Substitutions in a nanobody against a SelB winged-helix domain

The target was the elongation factor SelB fourth winged-helix domain-containing protein from Actinomycetes.

Target sequence: MFHAPDADELASLGLGTRELAAAERTGRLLRLHDGIVLLPTAPALAMRTLTRLEQPFTTSQAQQALNTTRRIVVPLLEYLDSRVWTRRLDANHRVVVGQNH

Starting nanobody, numbered sequentially rather than by an antibody scheme: QVQLQESGGGLVQPGGSLRLSCAASGSISSLSYIGWYRQDPGKGRELVALIRRNGRIKYAGSVKGRFTISRDNAKNTVYLEMSSLKPEDTAVYYCNAMQRLSEGTVELFWGQGTQVTVSS

Here is the predicted structure of the unmutated complex.
Amino acid sequence: MFHAPDADELASLGLGTRELAAAERTGRLLRLHDGIVLLPTAPALAMRTLTRLEQPFTTSQAQQALNTTRRIVVPLLEYLDSRVWTRRLDANHRVVVGQNH
Amino acid sequence: QVQLQESGGGLVQPGGSLRLSCAASGSISSLSYIGWYRQDPGKGRELVALIRRNGRIKYAGSVKGRFTISRDNAKNTVYLEMSSLKPEDTAVYYCNAMQRLSEGTVELFWGQGTQVTVSS
């Protein structure tokens, strides 16, 4: 599932900075940039979907395939790039290059 | 391991034409795609055109109607016919190809690039 609470939703759940850090330390969630929080399994699940896409794929194609928003897919793809699971070929195009873990 | 070598770049006046070639050291019929990216000084790299194994072609909007990509599988060569060239087309043009591996990952290949300069 590639949905993430926004800052207001996190606050309403009582998940402040301390609570998020503790959960991340124990492997219960993954924090991405721009305050995006996902389950730790999200990167591997994303790779399974992205690998099936016609390569190269666009950011919009990834967003549609993962059934998510640009707010979530952009930081997720940048995370995958940092892990060298994907490689950005230009502003809008990527390929799957790494292996899942 | 596929090696790609570009040729055909040069200096041309606006409105002119050039033909780029990309010769591969192995069969191009097994590649998932082969095509062209370009990189302009001071700007990022962008896709220009690609042709997929099944023959489907994608062009960047900025070149559609002016550029034509084609391939000759017997010669393991891909061509980019460029016409109605504009100063904005000035860039280093890179041949790029991808082969899908059985594990669901890909292998990317890049040429060294060929310079195209469009100036009056």

None of these nanobodies was made or assayed, so all structures and effects on binding are predictions.

The first round introduced R52W in the nanobody's CDR2, which was predicted to improve binding. Arginine had lain against target E54, forming a salt bridge with it, and hydrogen-bonded to the backbone of target Q55. Tryptophan kept all but the salt bridge and also reached target P56. Elsewhere, binder R100 lost its hydrogen bond to the backbone of target L53, and binder V106 lost its contact with target V95 and its backbone bond to V96. Aromatic rings sit well against proline, which may have outweighed those losses. The variant became the parent sequence, the basis for further substitutions.

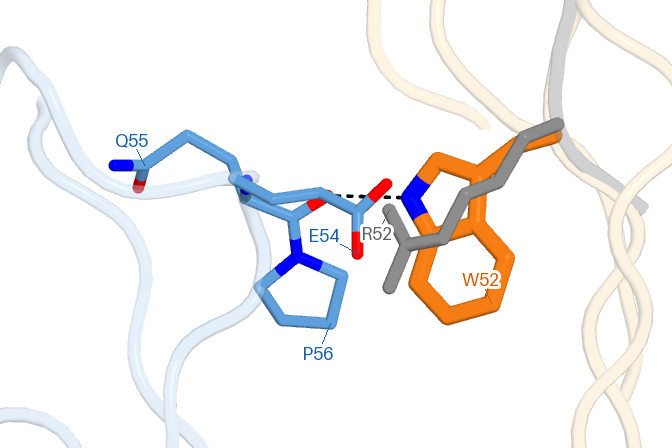
R52W, with the old side chain in gray, the new one in orange and target E54, Q55 and P56 in blue. Dashes in these pictures mark polar contacts in a single prediction; only those that persist from model to model count as bonds in the text.

K58E, also in CDR2, was predicted to bind far more weakly than the parent sequence. Lysine had formed a hydrogen bond with target H93, whereas the glutamate variant could not be placed reliably on the target. Reversing the charge may have spoiled that polar contact.

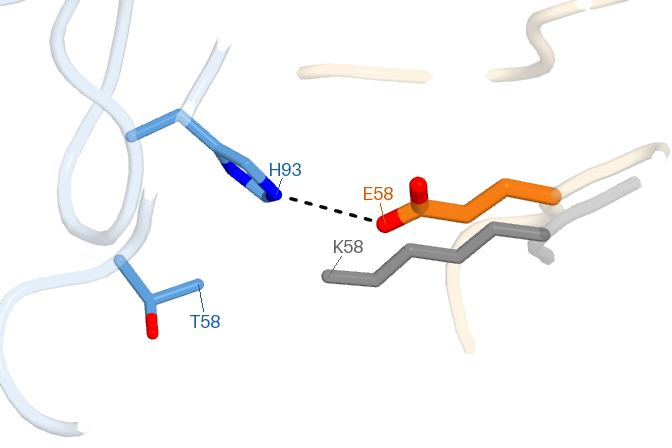
K58E beside target T58 and H93.

With L50F in CDR2, the nanobody was expected to be a much weaker binder. Leucine had rested against target P56, and no dependable binding arrangement emerged with phenylalanine. One reading is that the larger, stiffer ring fitted poorly against a proline already in contact with binder Y33 and W52.

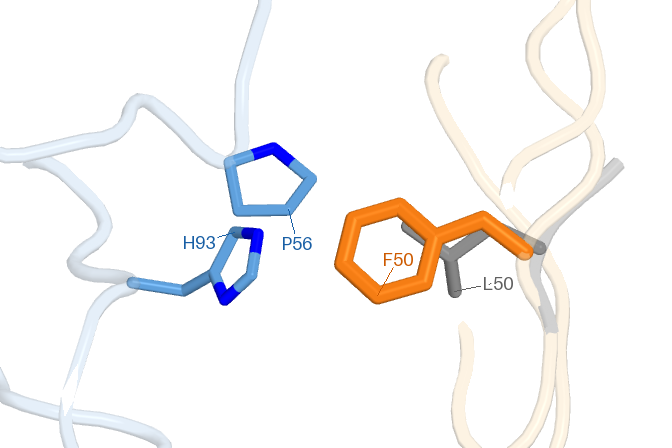
L50F near target P56 and H93.

Round four tried G104S in CDR3 and left predicted binding about the same. Glycine and serine alike only grazed target G98, so the small hydroxyl side chain apparently added nothing useful. The parent sequence kept its glycine.

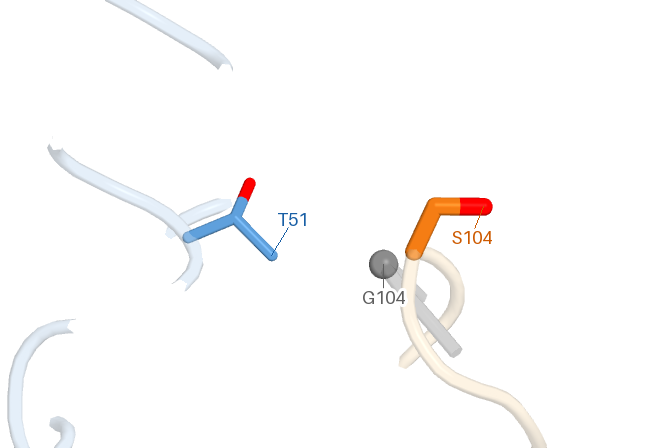
G104S with target T51.

W52H in CDR2 and M98Y in CDR3 were together predicted to impair binding severely. Tryptophan had engaged target E54, Q55 and P56, and methionine had lain against target Q55 and V95, but the variant's position on the target was uncertain. Histidine offers less surface than tryptophan, and tyrosine is less adaptable in shape than methionine, so either substitution could have been responsible.

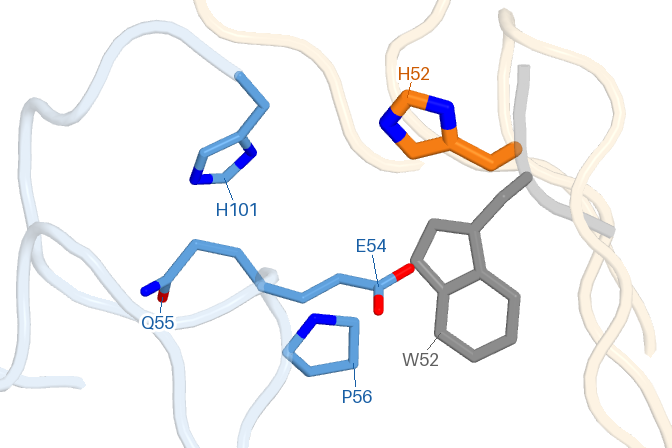
W52H with target E54, Q55, P56 and H101.

The CDR3 pair V106G and L108V was predicted to bind more tightly. At binder position 106, side-chain contact with target V97 gave way to a backbone-to-backbone hydrogen bond with target G98. At 108, leucine had touched target R87, L89 and V95, while valine kept only V95. Binder T105 also settled against target V96. Smaller side chains may have let the loop fit the target's backbone more closely, although neither was tried alone. Both entered the parent sequence.

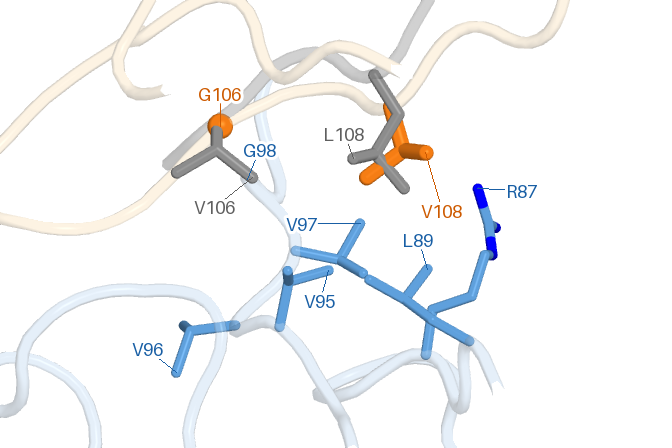
V106G and L108V with target R87, L89 and V95 through G98.

Round seven applied L50F to the updated parent sequence, and the variant was predicted to bind far worse. This time phenylalanine was modelled against target P56, where leucine had been. Binder Y33 lost contact with target V95, while binder Y37 gained a hydrogen bond to target D90. The ring may have crowded its neighbours, but these modest shifts did not fully explain so large a drop.

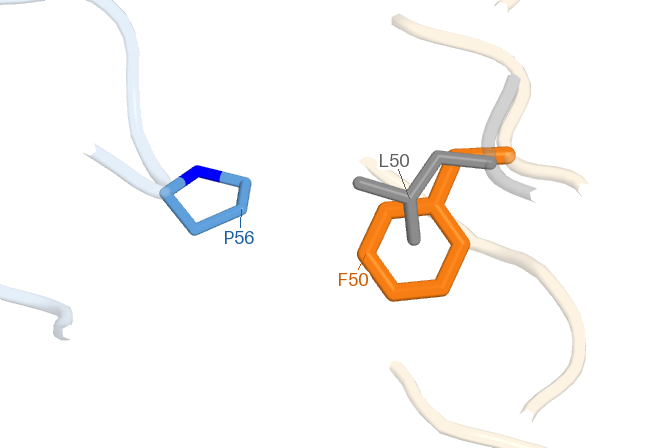
L50F beside target P56.

Combining Y33R in CDR1 with L50M in CDR2 was expected to give a far weaker binder. Tyrosine had covered target Q55, P56 and V95, with leucine also meeting P56. The variant had no trustworthy placement. Flexible side chains, one of them charged, may have suited this largely nonpolar patch poorly, though their separate effects were unknown.

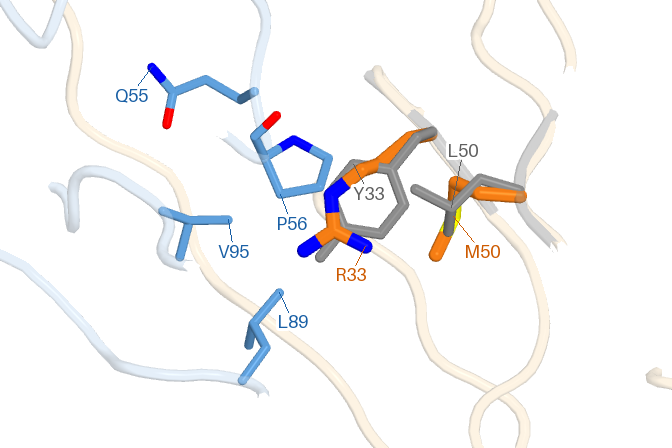
Y33R and L50M, overlaid on the earlier design's pose, with target Q55, P56, L89 and V95.

In round nine, K58S in CDR2 was predicted to impair binding greatly. Lysine had hydrogen-bonded to target H93, and with serine no reliable complex emerged. Since a neutral residue had now fared badly as well as an acidic one, the position seemed to need lysine's reach, its positively charged amine, or both.

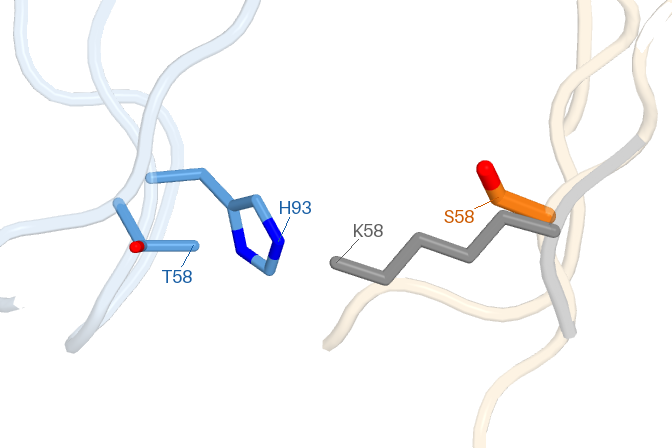
K58S, overlaid on the earlier design's pose, with target T58 and H93.

The CDR3 substitution E103W was predicted to make the nanobody bind much more weakly. Glutamate had only brushed target T51, yet the tryptophan variant could not be positioned with any certainty. So faint a contact did not account for the result, and an effect of bulk or lost charge on the loop remained conjecture.

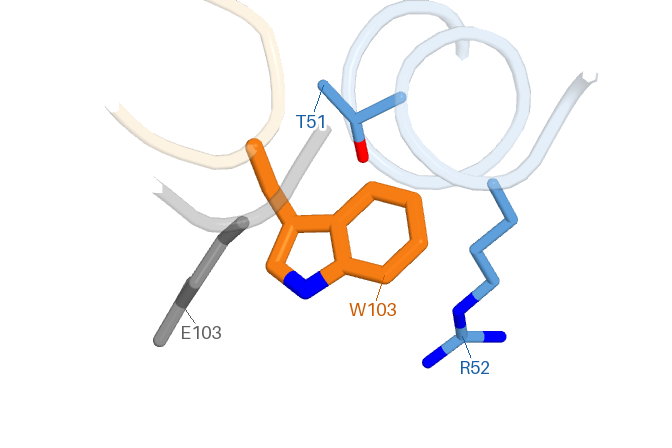
E103W, overlaid on the earlier design's pose, with target T51 and R52.

At the adjacent CDR3 position, G104Y was expected to yield a stronger binder. Glycine had made only glancing contact with target T51, Q55 and V96, whereas tyrosine lay against T51, a helix residue. Binder R100 gained a hydrogen bond to that threonine's backbone. The backbone bond from binder G106 moved from target G98 to V97, and binder T105 left target V96. The ring probably supplied contact surface that glycine, and earlier serine, could not. Y104 was carried forward in the parent sequence.

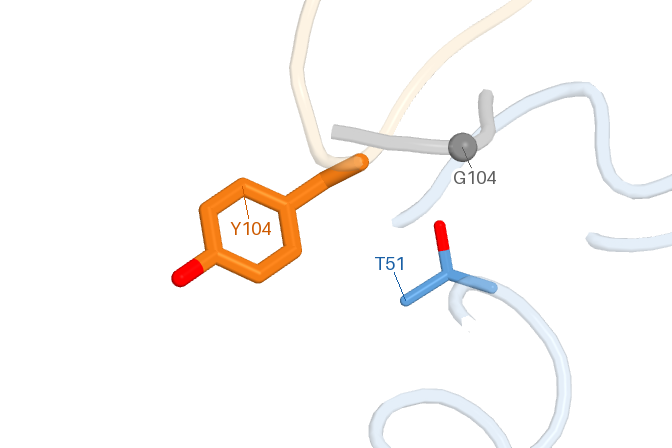
G104Y beside target T51, with the old binder overlaid on the new pose.

Round twelve paired K58T in CDR2 with R100D in CDR3, giving a variant predicted to bind far worse. Lysine had hydrogen-bonded to target H93, and arginine to the backbone and side chain of target T51. Without them, the binding arrangement was unresolved. Both substitutions shortened a long, basic side chain and removed its positive charge. The result matched the other changes to binder K58, leaving the cost of R100D itself unknown.

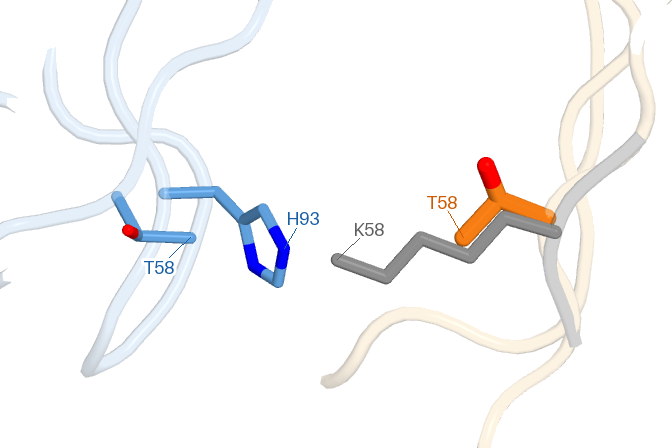
K58T, overlaid on the earlier design's pose, with target T58 and H93.

R56K in CDR2 was predicted to bind about as well as the parent sequence. Lysine preserved arginine's salt bridge to target E54 and added some packing against it, suggesting that either positive side chain could serve. The substitution was not retained.

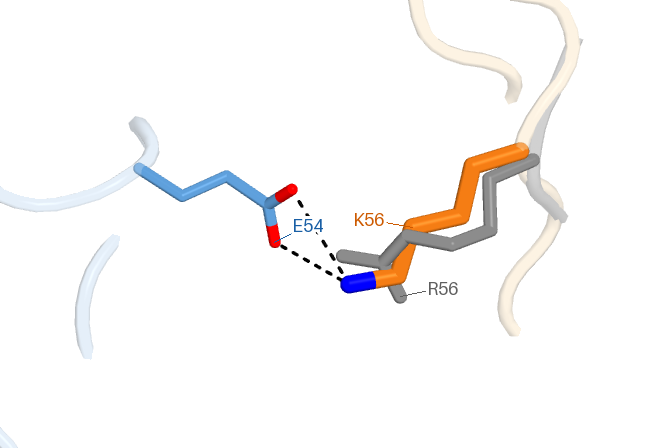
R56K beside target E54.

Next, T105R in CDR3 made no appreciable difference to predicted binding. Threonine had sat against target G98, while arginine merely skimmed the target from V96 to N100. Binder Y104 gained a backbone hydrogen bond with target Q99 and packing against target Q99 and H101. The gains and losses may have cancelled, and the parent sequence kept T105.

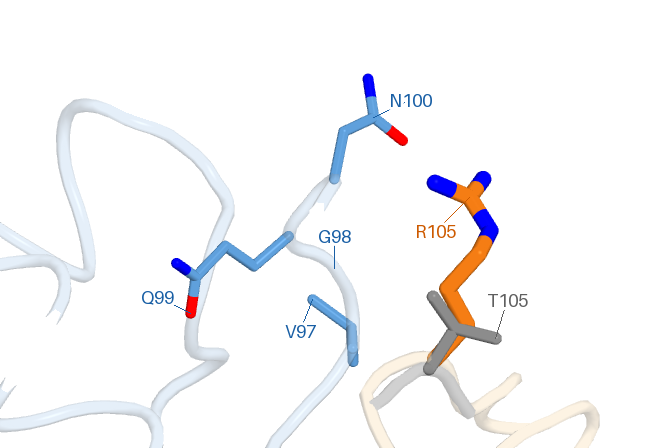
T105R with target V97, G98, Q99 and N100.

Round fifteen made Y33A in CDR1, which was predicted to impair binding. Tyrosine had spanned target Q55, P56 and V95, but alanine scarcely reached Q55. Binder M98 shifted its contact from target Q55 to P56, apparently without making up for the missing ring.

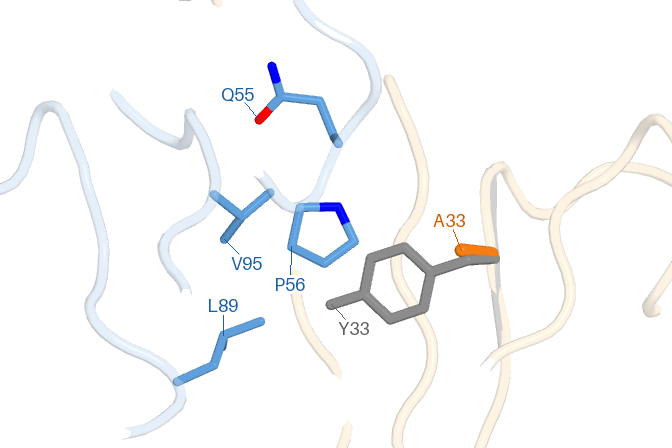
Y33A with target Q55, P56, L89 and V95.

A nanobody carrying W52K in CDR2 and R100Q in CDR3 was expected to be a weaker binder. Lysine formed a salt bridge with target E54 but lacked tryptophan's contact with target P56 and its bond to the Q55 backbone. Glutamine found no lasting partner where arginine had bonded to target T51. Binder N54 gained a hydrogen bond to target E54, and binder W110 came away from target L89. The new polar contacts seemed insufficient compensation, though the loss could not be assigned to either substitution.

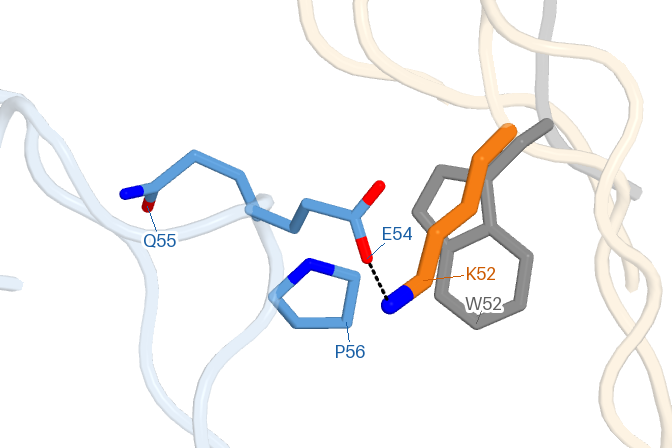
W52K with target E54, Q55 and P56.

E103A and G106Y, both in CDR3, were jointly predicted to impair binding sharply. The backbone of binder E103 had hydrogen-bonded to target T51, while alanine made no consistent contact. Tyrosine bonded to the backbone of target T51 and lay against target Q55 and V96, but glycine's backbone pairing with target V97 disappeared. Binder R100 also lost its bond to the T51 backbone. The new ring may have displaced more useful contacts, although its effect was not separated from that of E103A.

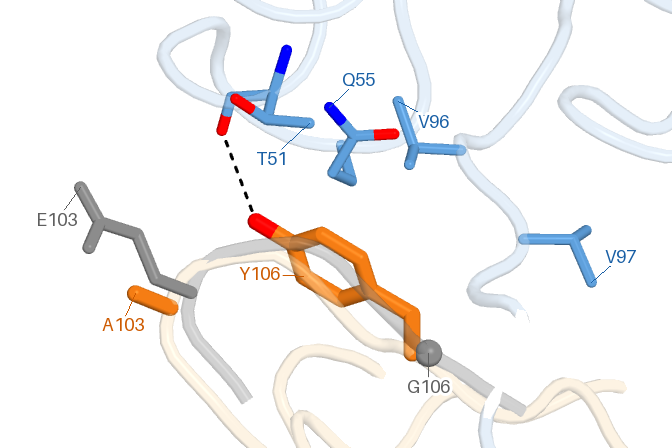
E103A and G106Y with target T51, Q55, V96 and V97.

The best design overall was the parent sequence from round eleven, carrying R52W, G104Y, V106G and L108V. It was predicted to bind far better than the starting nanobody, and its interface was modelled with confidence.

Final sequence: QVQLQESGGGLVQPGGSLRLSCAASGSISSLSYIGWYRQDPGKGRELVALIWRNGRIKYAGSVKGRFTISRDNAKNTVYLEMSSLKPEDTAVYYCNAMQRLSEYTGEVFWGQGTQVTVSS

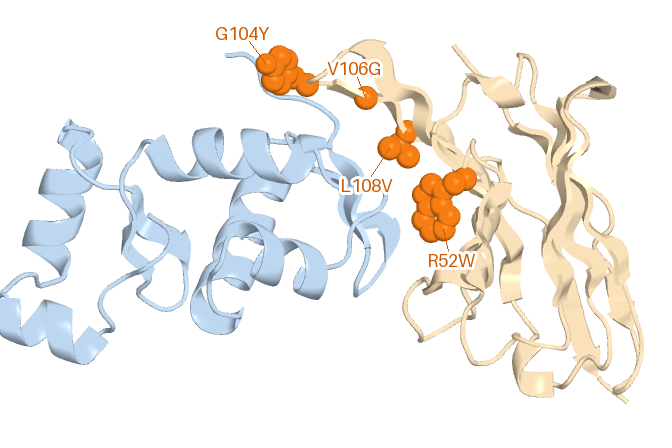
The whole final complex, with the target in pale blue, the binder in pale orange and side chains that differ from the start as orange spheres.

Against this target, the predictions favored aromatic and nonpolar cover for the loop from E54 to P56 and the strand residue V95. The binder supplied it with tryptophan at 52, tyrosine at 33 and leucine at 50, alongside M98. They also favored long, basic side chains at the polar contacts: lysine at binder 58 for target H93, and either arginine or lysine at binder 56 for target E54. Arginine at binder 100 appeared to suit target T51, though it was never changed alone.

In CDR3, the preference was for tyrosine at 104 against target T51, together with the small pair G106 and V108, which met the backbone of target V97 and the side chain of V95. Binder framework residues Y37, R45, L47 and W110 contacted target L89, D90 and H93 in the model but were never varied.

The predictions argued against replacing binder K58, removing the ring of Y33, or placing phenylalanine at 50 or tryptophan at 103. They also disfavored the paired substitutions that removed binder W52, R100 or G106. Added bulk was favored only at particular sites, where a ring could lie against the target as W52 and Y104 did.